Client: The target is the bacterial [ribosomal protein bS18]-alanine N-acetyltransferase.

Target sequence: MSERQLRDAEPRDLDQLLEIERAQFPEPWTRSMLLDEIGNHDSRRYRVLELAGEILGYAGVMFVLGDELHLNSIATKPGFEGSGVARALMDDLIFDAENRGVARATLEVAASNERAQRLYYHYGFSPVGVRRRYYSLTGEDALIMWAHWDEPKA

Starting minibinder: QSYFAGKSEEEYDAYVKLMEAAVKLILNPGDPEARKAFLEAFEAYKKAAGRKDDPITLMLEEVKAKYMQ

Predicted complex (target, then binder):
Amino acid sequence: MSERQLRDAEPRDLDQLLEIERAQFPEPWTRSMLLDEIGNHDSRRYRVLELAGEILGYAGVMFVLGDELHLNSIATKPGFEGSGVARALMDDLIFDAENRGVARATLEVAASNERAQRLYYHYGFSPVGVRRRYYSLTGEDALIMWAHWDEPKA
Amino acid sequence: QSYFAGKSEEEYDAYVKLMEAAVKLILNPGDPEARKAFLEAFEAYKKAAGRKDDPITLMLEEVKAKYMQ
Repeated sequence: MSERQLRDAEPRDLDQLLEIERAQFPEPWTRSMLLDEIGNHDSRRYRVLELAGEILGYAGVMFVLGDELHLNSIATKPGFEGSGVARALMDDLIFDAENRGVARATLEVAASNERAQRLYYHYGFSPVGVRRRYYSLTGEDALIMWAHWDEPKA
Repeated sequence: QSYFAGKSEEEYDAYVKLMEAAVKLILNPGDPEARKAFLEAFEAYKKAAGRKDDPITLMLEEVKAKYMQ
């Protein structure tokens, strides 16, 4: 019996990752951009949720100096929305962030993407700004969201 | 794994309503309905959370200052 497995993204995953990328984003990354991202272990970490060779979703972050990360991408394979894929990936990334001493995170999300916004609320992200017409092909605004996963200290 | 693990359902519900109101305010800062809804949701969140120095409160005070001049 197969179980879902979280693991680092690898070059062999690229075809499936690009399929998900093109299905979920109006401005998808190119093959070479995604390959560069998954291979940059100095400042990036890209994870996949896999079931028996099928990539159900992926997510990737960039670590910024200090205690911050940027959530670059999170996507679920079409047909698997609402089955806990994005939450599994977020839980995994946050667990890794805690182990690294990362305490702050930021991201951009389309203002129209309420499903993603609700996911981010669950993880403590709050909207703090907007970048007007951030997505050049669609003209959509992006919300800028931040999370602080540590408590203030006196 | 929730950021709100260990916090009451009342605090989480108030937080979600504040986030929704903050989005509407940020997108349309001159809208009187958005401004009113944000202020009400922010006060409800602060009451439910019971703290003034938590990161969410501090961030939304900055949002208030930036978008509700």

Consultant: The structures and binding effects discussed here are computed predictions, not experimental findings.

Client: Does mutating the binder with Y12F, A22E and R51K favour binding or disfavour it?

Consultant: It strongly disfavours predicted binding, so the starting sequence remains the working design. In helix 1, F12 and E22 settle against target H122 and P127, but loop residue 51 loses its salt bridge to target E151, and binder M19 and M59 lose some packing. A charge beside nonpolar P127 may be costly, though no mutation is tested alone.

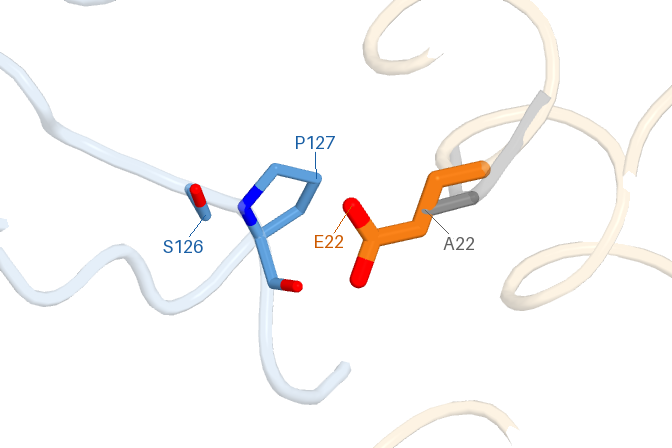
A22E near target S126 and P127, with the old side chain gray, the new one orange and target residues blue. These views use one predicted model apiece and draw its polar contacts as dashes; the text goes by what most predictions agree on, which may be fewer bonds.

Client: Sort M19H, I26L and L27E into one of three bins: stronger binder, weaker binder, or no change.

Consultant: A much weaker binder, as modelled. These helix 1 positions originally cover a largely nonpolar target surface including Y121, P127 and L143. The mutant cannot be placed reliably, so I can only infer that polar replacements suit that surface poorly.

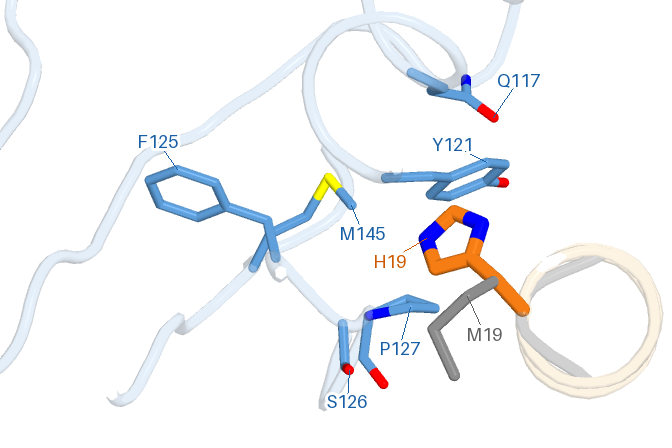
M19H, overlaid on the earlier pose, near target Y121, S126 and P127.

Client: What's the binding outcome of Y12H with D54W?

Consultant: A predicted reduction. Position 12 gives up its light contact with target H122, while the new loop tryptophan only grazes target P152. Binder M19 also slips off target P127. The large ring seems to bury too little to compensate.

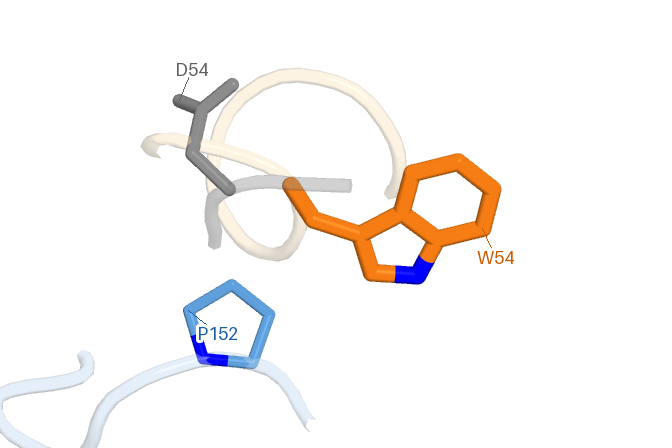
D54W beside target P152.

Client: Do Y15H and D53N make the binder–target association less stable?

Consultant: No, predicted stability is about the same. Y15, in helix 1, hydrogen-bonds to the target backbone at Y121 and F125, whereas H15 merely brushes Y121. Loop position 53 has no lasting contact either way. Binder R51 loses its salt bridge, but binder F4 gains packing on target H122, perhaps offsetting the losses.

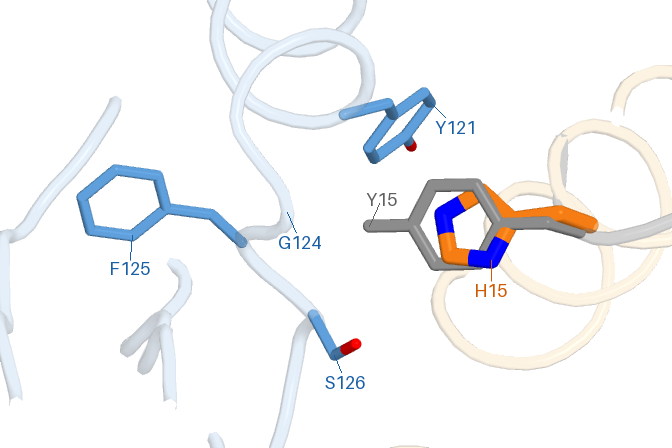
Y15H near target Y121, G124, F125 and S126.

Client: Do S2T, M19R and Y67I favour binding or disfavour it?

Consultant: They are predicted to disfavour it heavily. Originally, S2 rests on target H122, and Y67 in helix 3 skims target V128 to V130. No dependable pose emerges. One suspect is arginine's charge, arriving where methionine lay against target Y121 and P127.

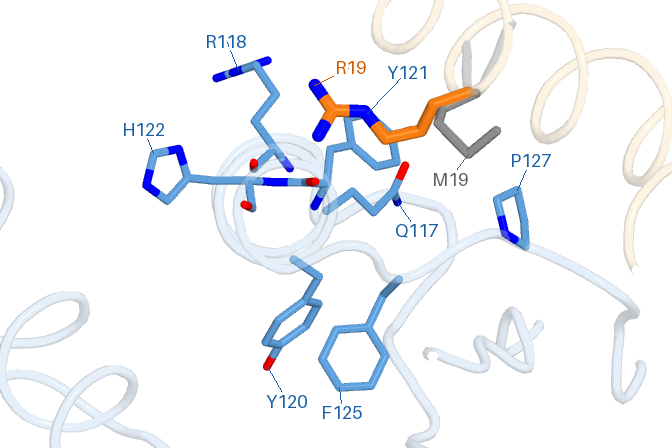
M19R, overlaid on the earlier pose, near target R118, Y121 and P127.

Client: Which bin fits Q1S with Y15H: stronger, weaker, or no change?

Consultant: No change in predicted binding, so we still work from the starting sequence. Serine, like glutamine, hardly reaches target D91 and Y123. H15 lies against target Y121 without tyrosine's hydrogen bonds. New contacts from binder F4 and Y12 to target H122 may make up the difference.

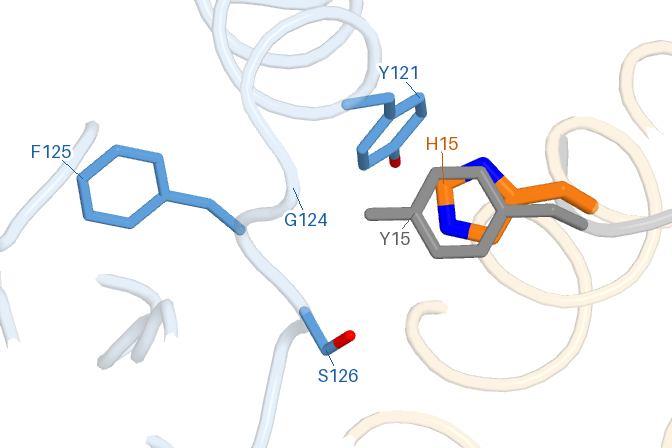
Y15H beside target Y121 and F125.

Client: What's the binding outcome of Q1E, I26L and L58K?

Consultant: A predicted improvement, and this becomes the working design. E1 hydrogen-bonds through its backbone to target D91. L26 keeps target P127 to G129 but loses V130, and position 58 in helix 3 stays off the interface. Credit cannot be divided among them. Binder R51's salt bridge disappears, suggesting it is dispensable.

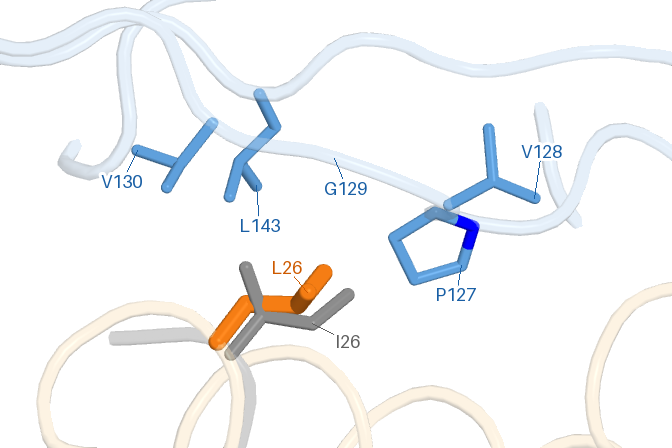
I26L against target P127, V128, G129 and V130.

Client: Do M19L, E20Q and L60K make the association less stable?

Consultant: Yes, far less stable in the prediction. M19 had nestled against target Y121, S126 and P127, with binder E20 and L60 at the edges of that patch. Branched leucine may fit badly, or lysine's charge may be unwelcome, but there is no trustworthy pose to settle it.

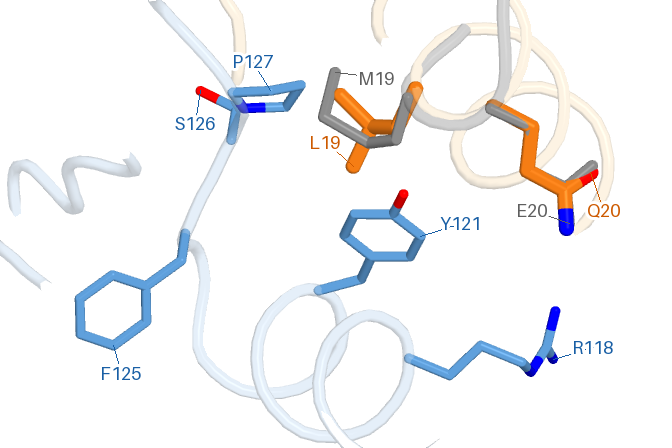
M19L and E20Q near target R118, Y121 and P127.

Client: How would you sort Y15L, M19S and L27E: stronger, weaker, or unchanged?

Consultant: Much weaker, by prediction. The mutant's placement is uncertain, but leucine cannot supply Y15's side-chain hydrogen bonds to target F125 and S126, serine offers less packing than methionine, and glutamate would bring charge to target A111 and L143. Any of these could contribute.

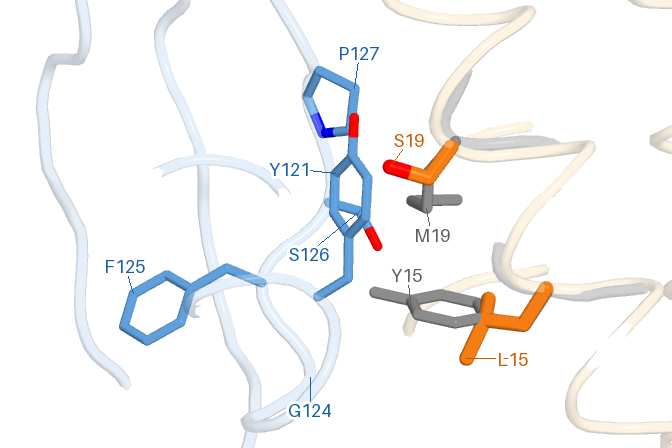
M19S and Y15L, overlaid on the earlier pose, near target Y121, F125 and S126.

Client: Do V23L and L27M favour binding or disfavour it?

Consultant: They sharply disfavour it in the model. In helix 1, V23 fits against target P127 and L143, and L27 against A111 and L143. Both replacements are hydrophobic, yet no convincing pose results, suggesting that this patch is selective about shape too.

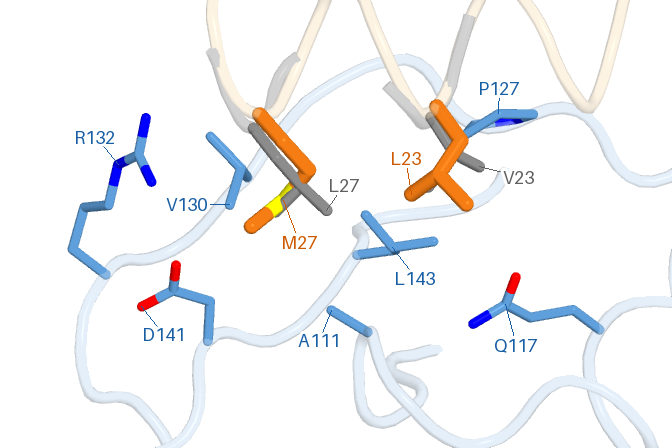
V23L and L27M near target A111, P127 and L143.

Client: What's the outcome of L26I with L60Q?

Consultant: An improvement in computed binding, giving a new working design. Restoring isoleucine recovers the contact with target V130. In helix 3, where leucine only grazed the target, Q60 hydrogen-bonds to the backbone of target P127. Both plausibly help, since an exposed strand offers nonpolar side chains to cover and backbone groups for an amide to pair with.

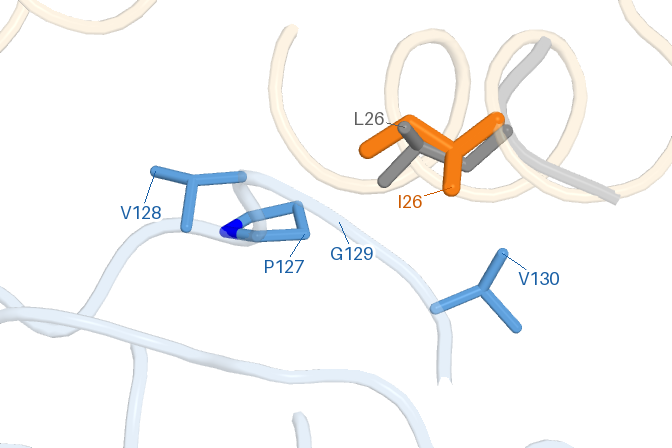
L26I along target P127 to V130.

Client: Do I56Y and Q60R make the association less stable?

Consultant: Yes, it is expected to be far less stable. Y56 in helix 3 gains packing on target G124, but R60 loses glutamine's bond to target P127. Binder E1 and Y15 also lose their bonds to target D91 and F125, respectively. The bulkier residues may unsettle the wider interface.

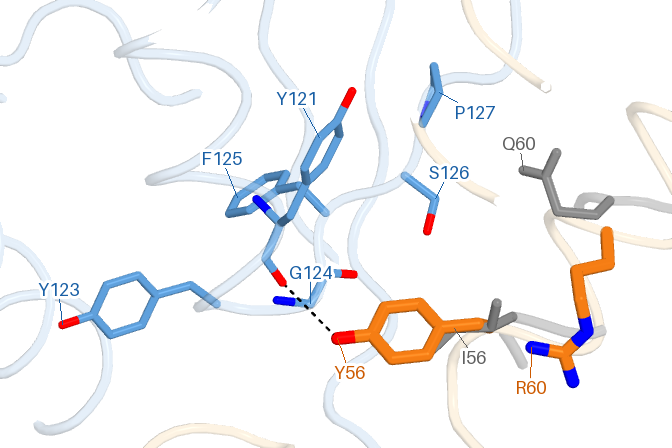
I56Y and Q60R near target G124, S126 and P127.

Client: Do E1Q, D13E and D53N favour binding or disfavour it?

Consultant: They disfavour predicted binding. Position 1 loses its backbone hydrogen bond to target D91, while positions 13 and 53 make no lasting contact before or after. That points tentatively to E1Q, whose side chain may influence how the binder's terminus lies.

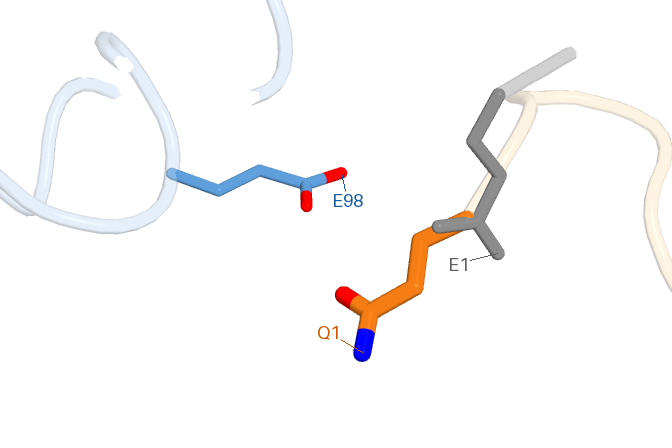
E1Q near target E98, with the old binder overlaid on the new pose.

Client: Sort Y15H with M19G: stronger binder, weaker binder, or no change.

Consultant: A stronger predicted binder, and it becomes the working design. H15 keeps tyrosine's hydrogen bonds to the target backbone at Y121 and F125. Methionine's packing goes, but the backbones of binder G19 and E20 now bond to Y121, and binder V16 packs against it. Earlier Y15H mutants were neutral, so removing the side chain at 19 may let the helix approach closely enough for the shorter histidine to reach.

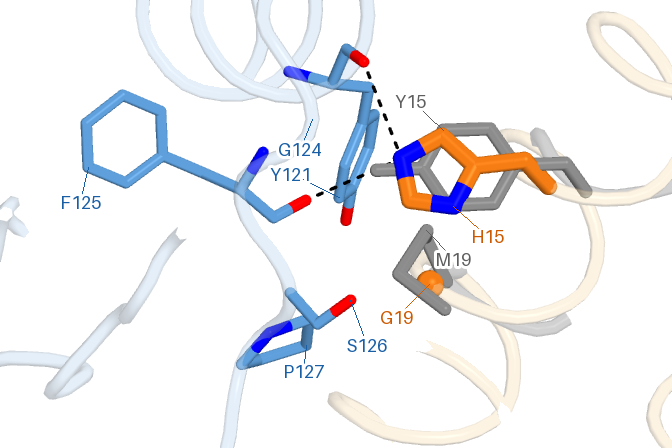
Y15H and M19G near target Y121, F125 and P127.

Client: What's the binding outcome of E1D with Y67R?

Consultant: A large predicted reduction. Beforehand, E1 bonds to target D91 and Y67 only skims target V128 to V130. The mutant has no reliable pose, and those modest contacts do not explain so large a drop.

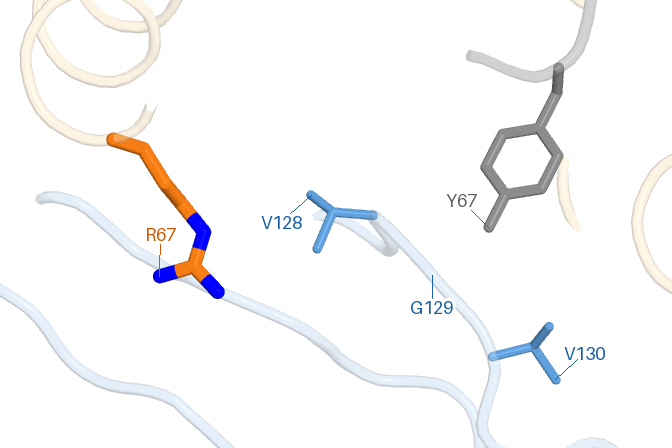
Y67R, overlaid on the earlier pose, near target V128, G129 and V130.

Client: Do E1Q, H15R and K58L make the association less stable?

Consultant: Yes, modelled stability falls. R15 bonds to the target backbone at H122 instead of Y121 and F125, Q1 loses target D91, and binder E20 loses its bond to Y121. Position 58 remains out of contact. Arginine may be too long here, though E1Q could share the blame.

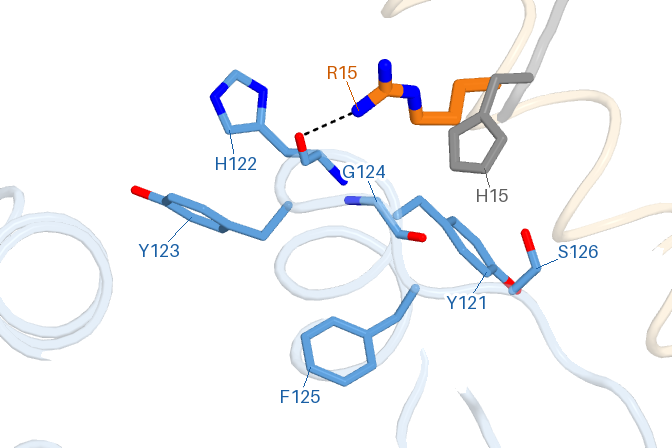
H15R near target Y121, H122 and F125.

Client: Do E1L, G19M and Q60M favour binding or disfavour it?

Consultant: They greatly disfavour it in the prediction. L1 packs against target D91 and F95, M19 against Y121 and S126, and binder E20 gains a salt bridge to target R118. However, the hydrogen bonds from binder positions 1, 15, 19 and 60 vanish, and the new contacts apparently cannot replace them.

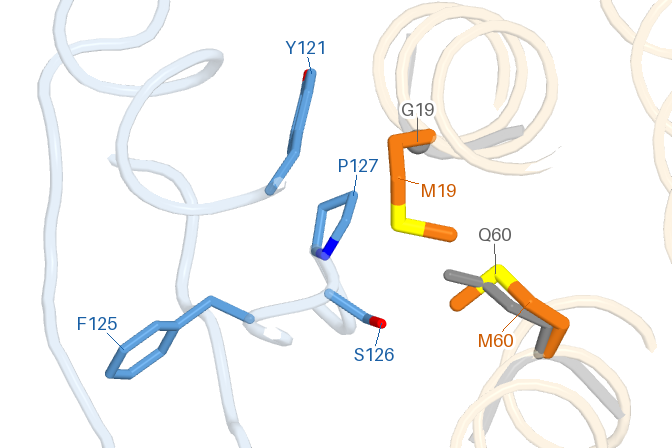
G19M and Q60M near target Y121, S126 and P127.

Client: Which design comes out best overall?

Consultant: The working design carrying Q1E, Y15H, M19G, L58K and L60Q, predicted to bind far better than the start, with a confidently modelled interface: ESYFAGKSEEEYDAHVKLGEAAVKLILNPGDPEARKAFLEAFEAYKKAAGRKDDPITKMQEEVKAKYMQ

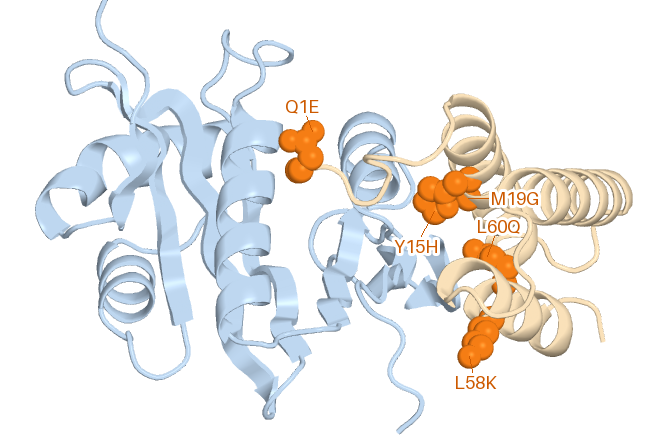
The final complex, with the target pale blue, the binder pale orange and side chains that differ from the start as orange spheres.

Client: What does this target want from a binder?

Consultant: The predictions favour a close fit around target Y121 and hydrogen bonds to the nearby backbone. On the binder, that means histidine at 15 paired with glycine at 19, V16 packing alongside, and glutamine at 60 reaching target P127. Glutamate is preferred at 1, although its bond to target D91 uses the backbone.

They also favour well-fitted hydrophobic side chains: binder V23 and L27 on target L143, I26 along target P127 to V130, and P55, M59 and V63 over the patch formed by target V128, W146 and H148.

Because the mutations come in groups, the warnings are inferences. The predictions argue against charge at binder positions 22, 27 and 60, arginine or leucine at 15, bulk at 19 once H15 is present, reshaping V23 and L27 together, and trading hydrogen bonds to the target backbone for extra hydrophobic contact.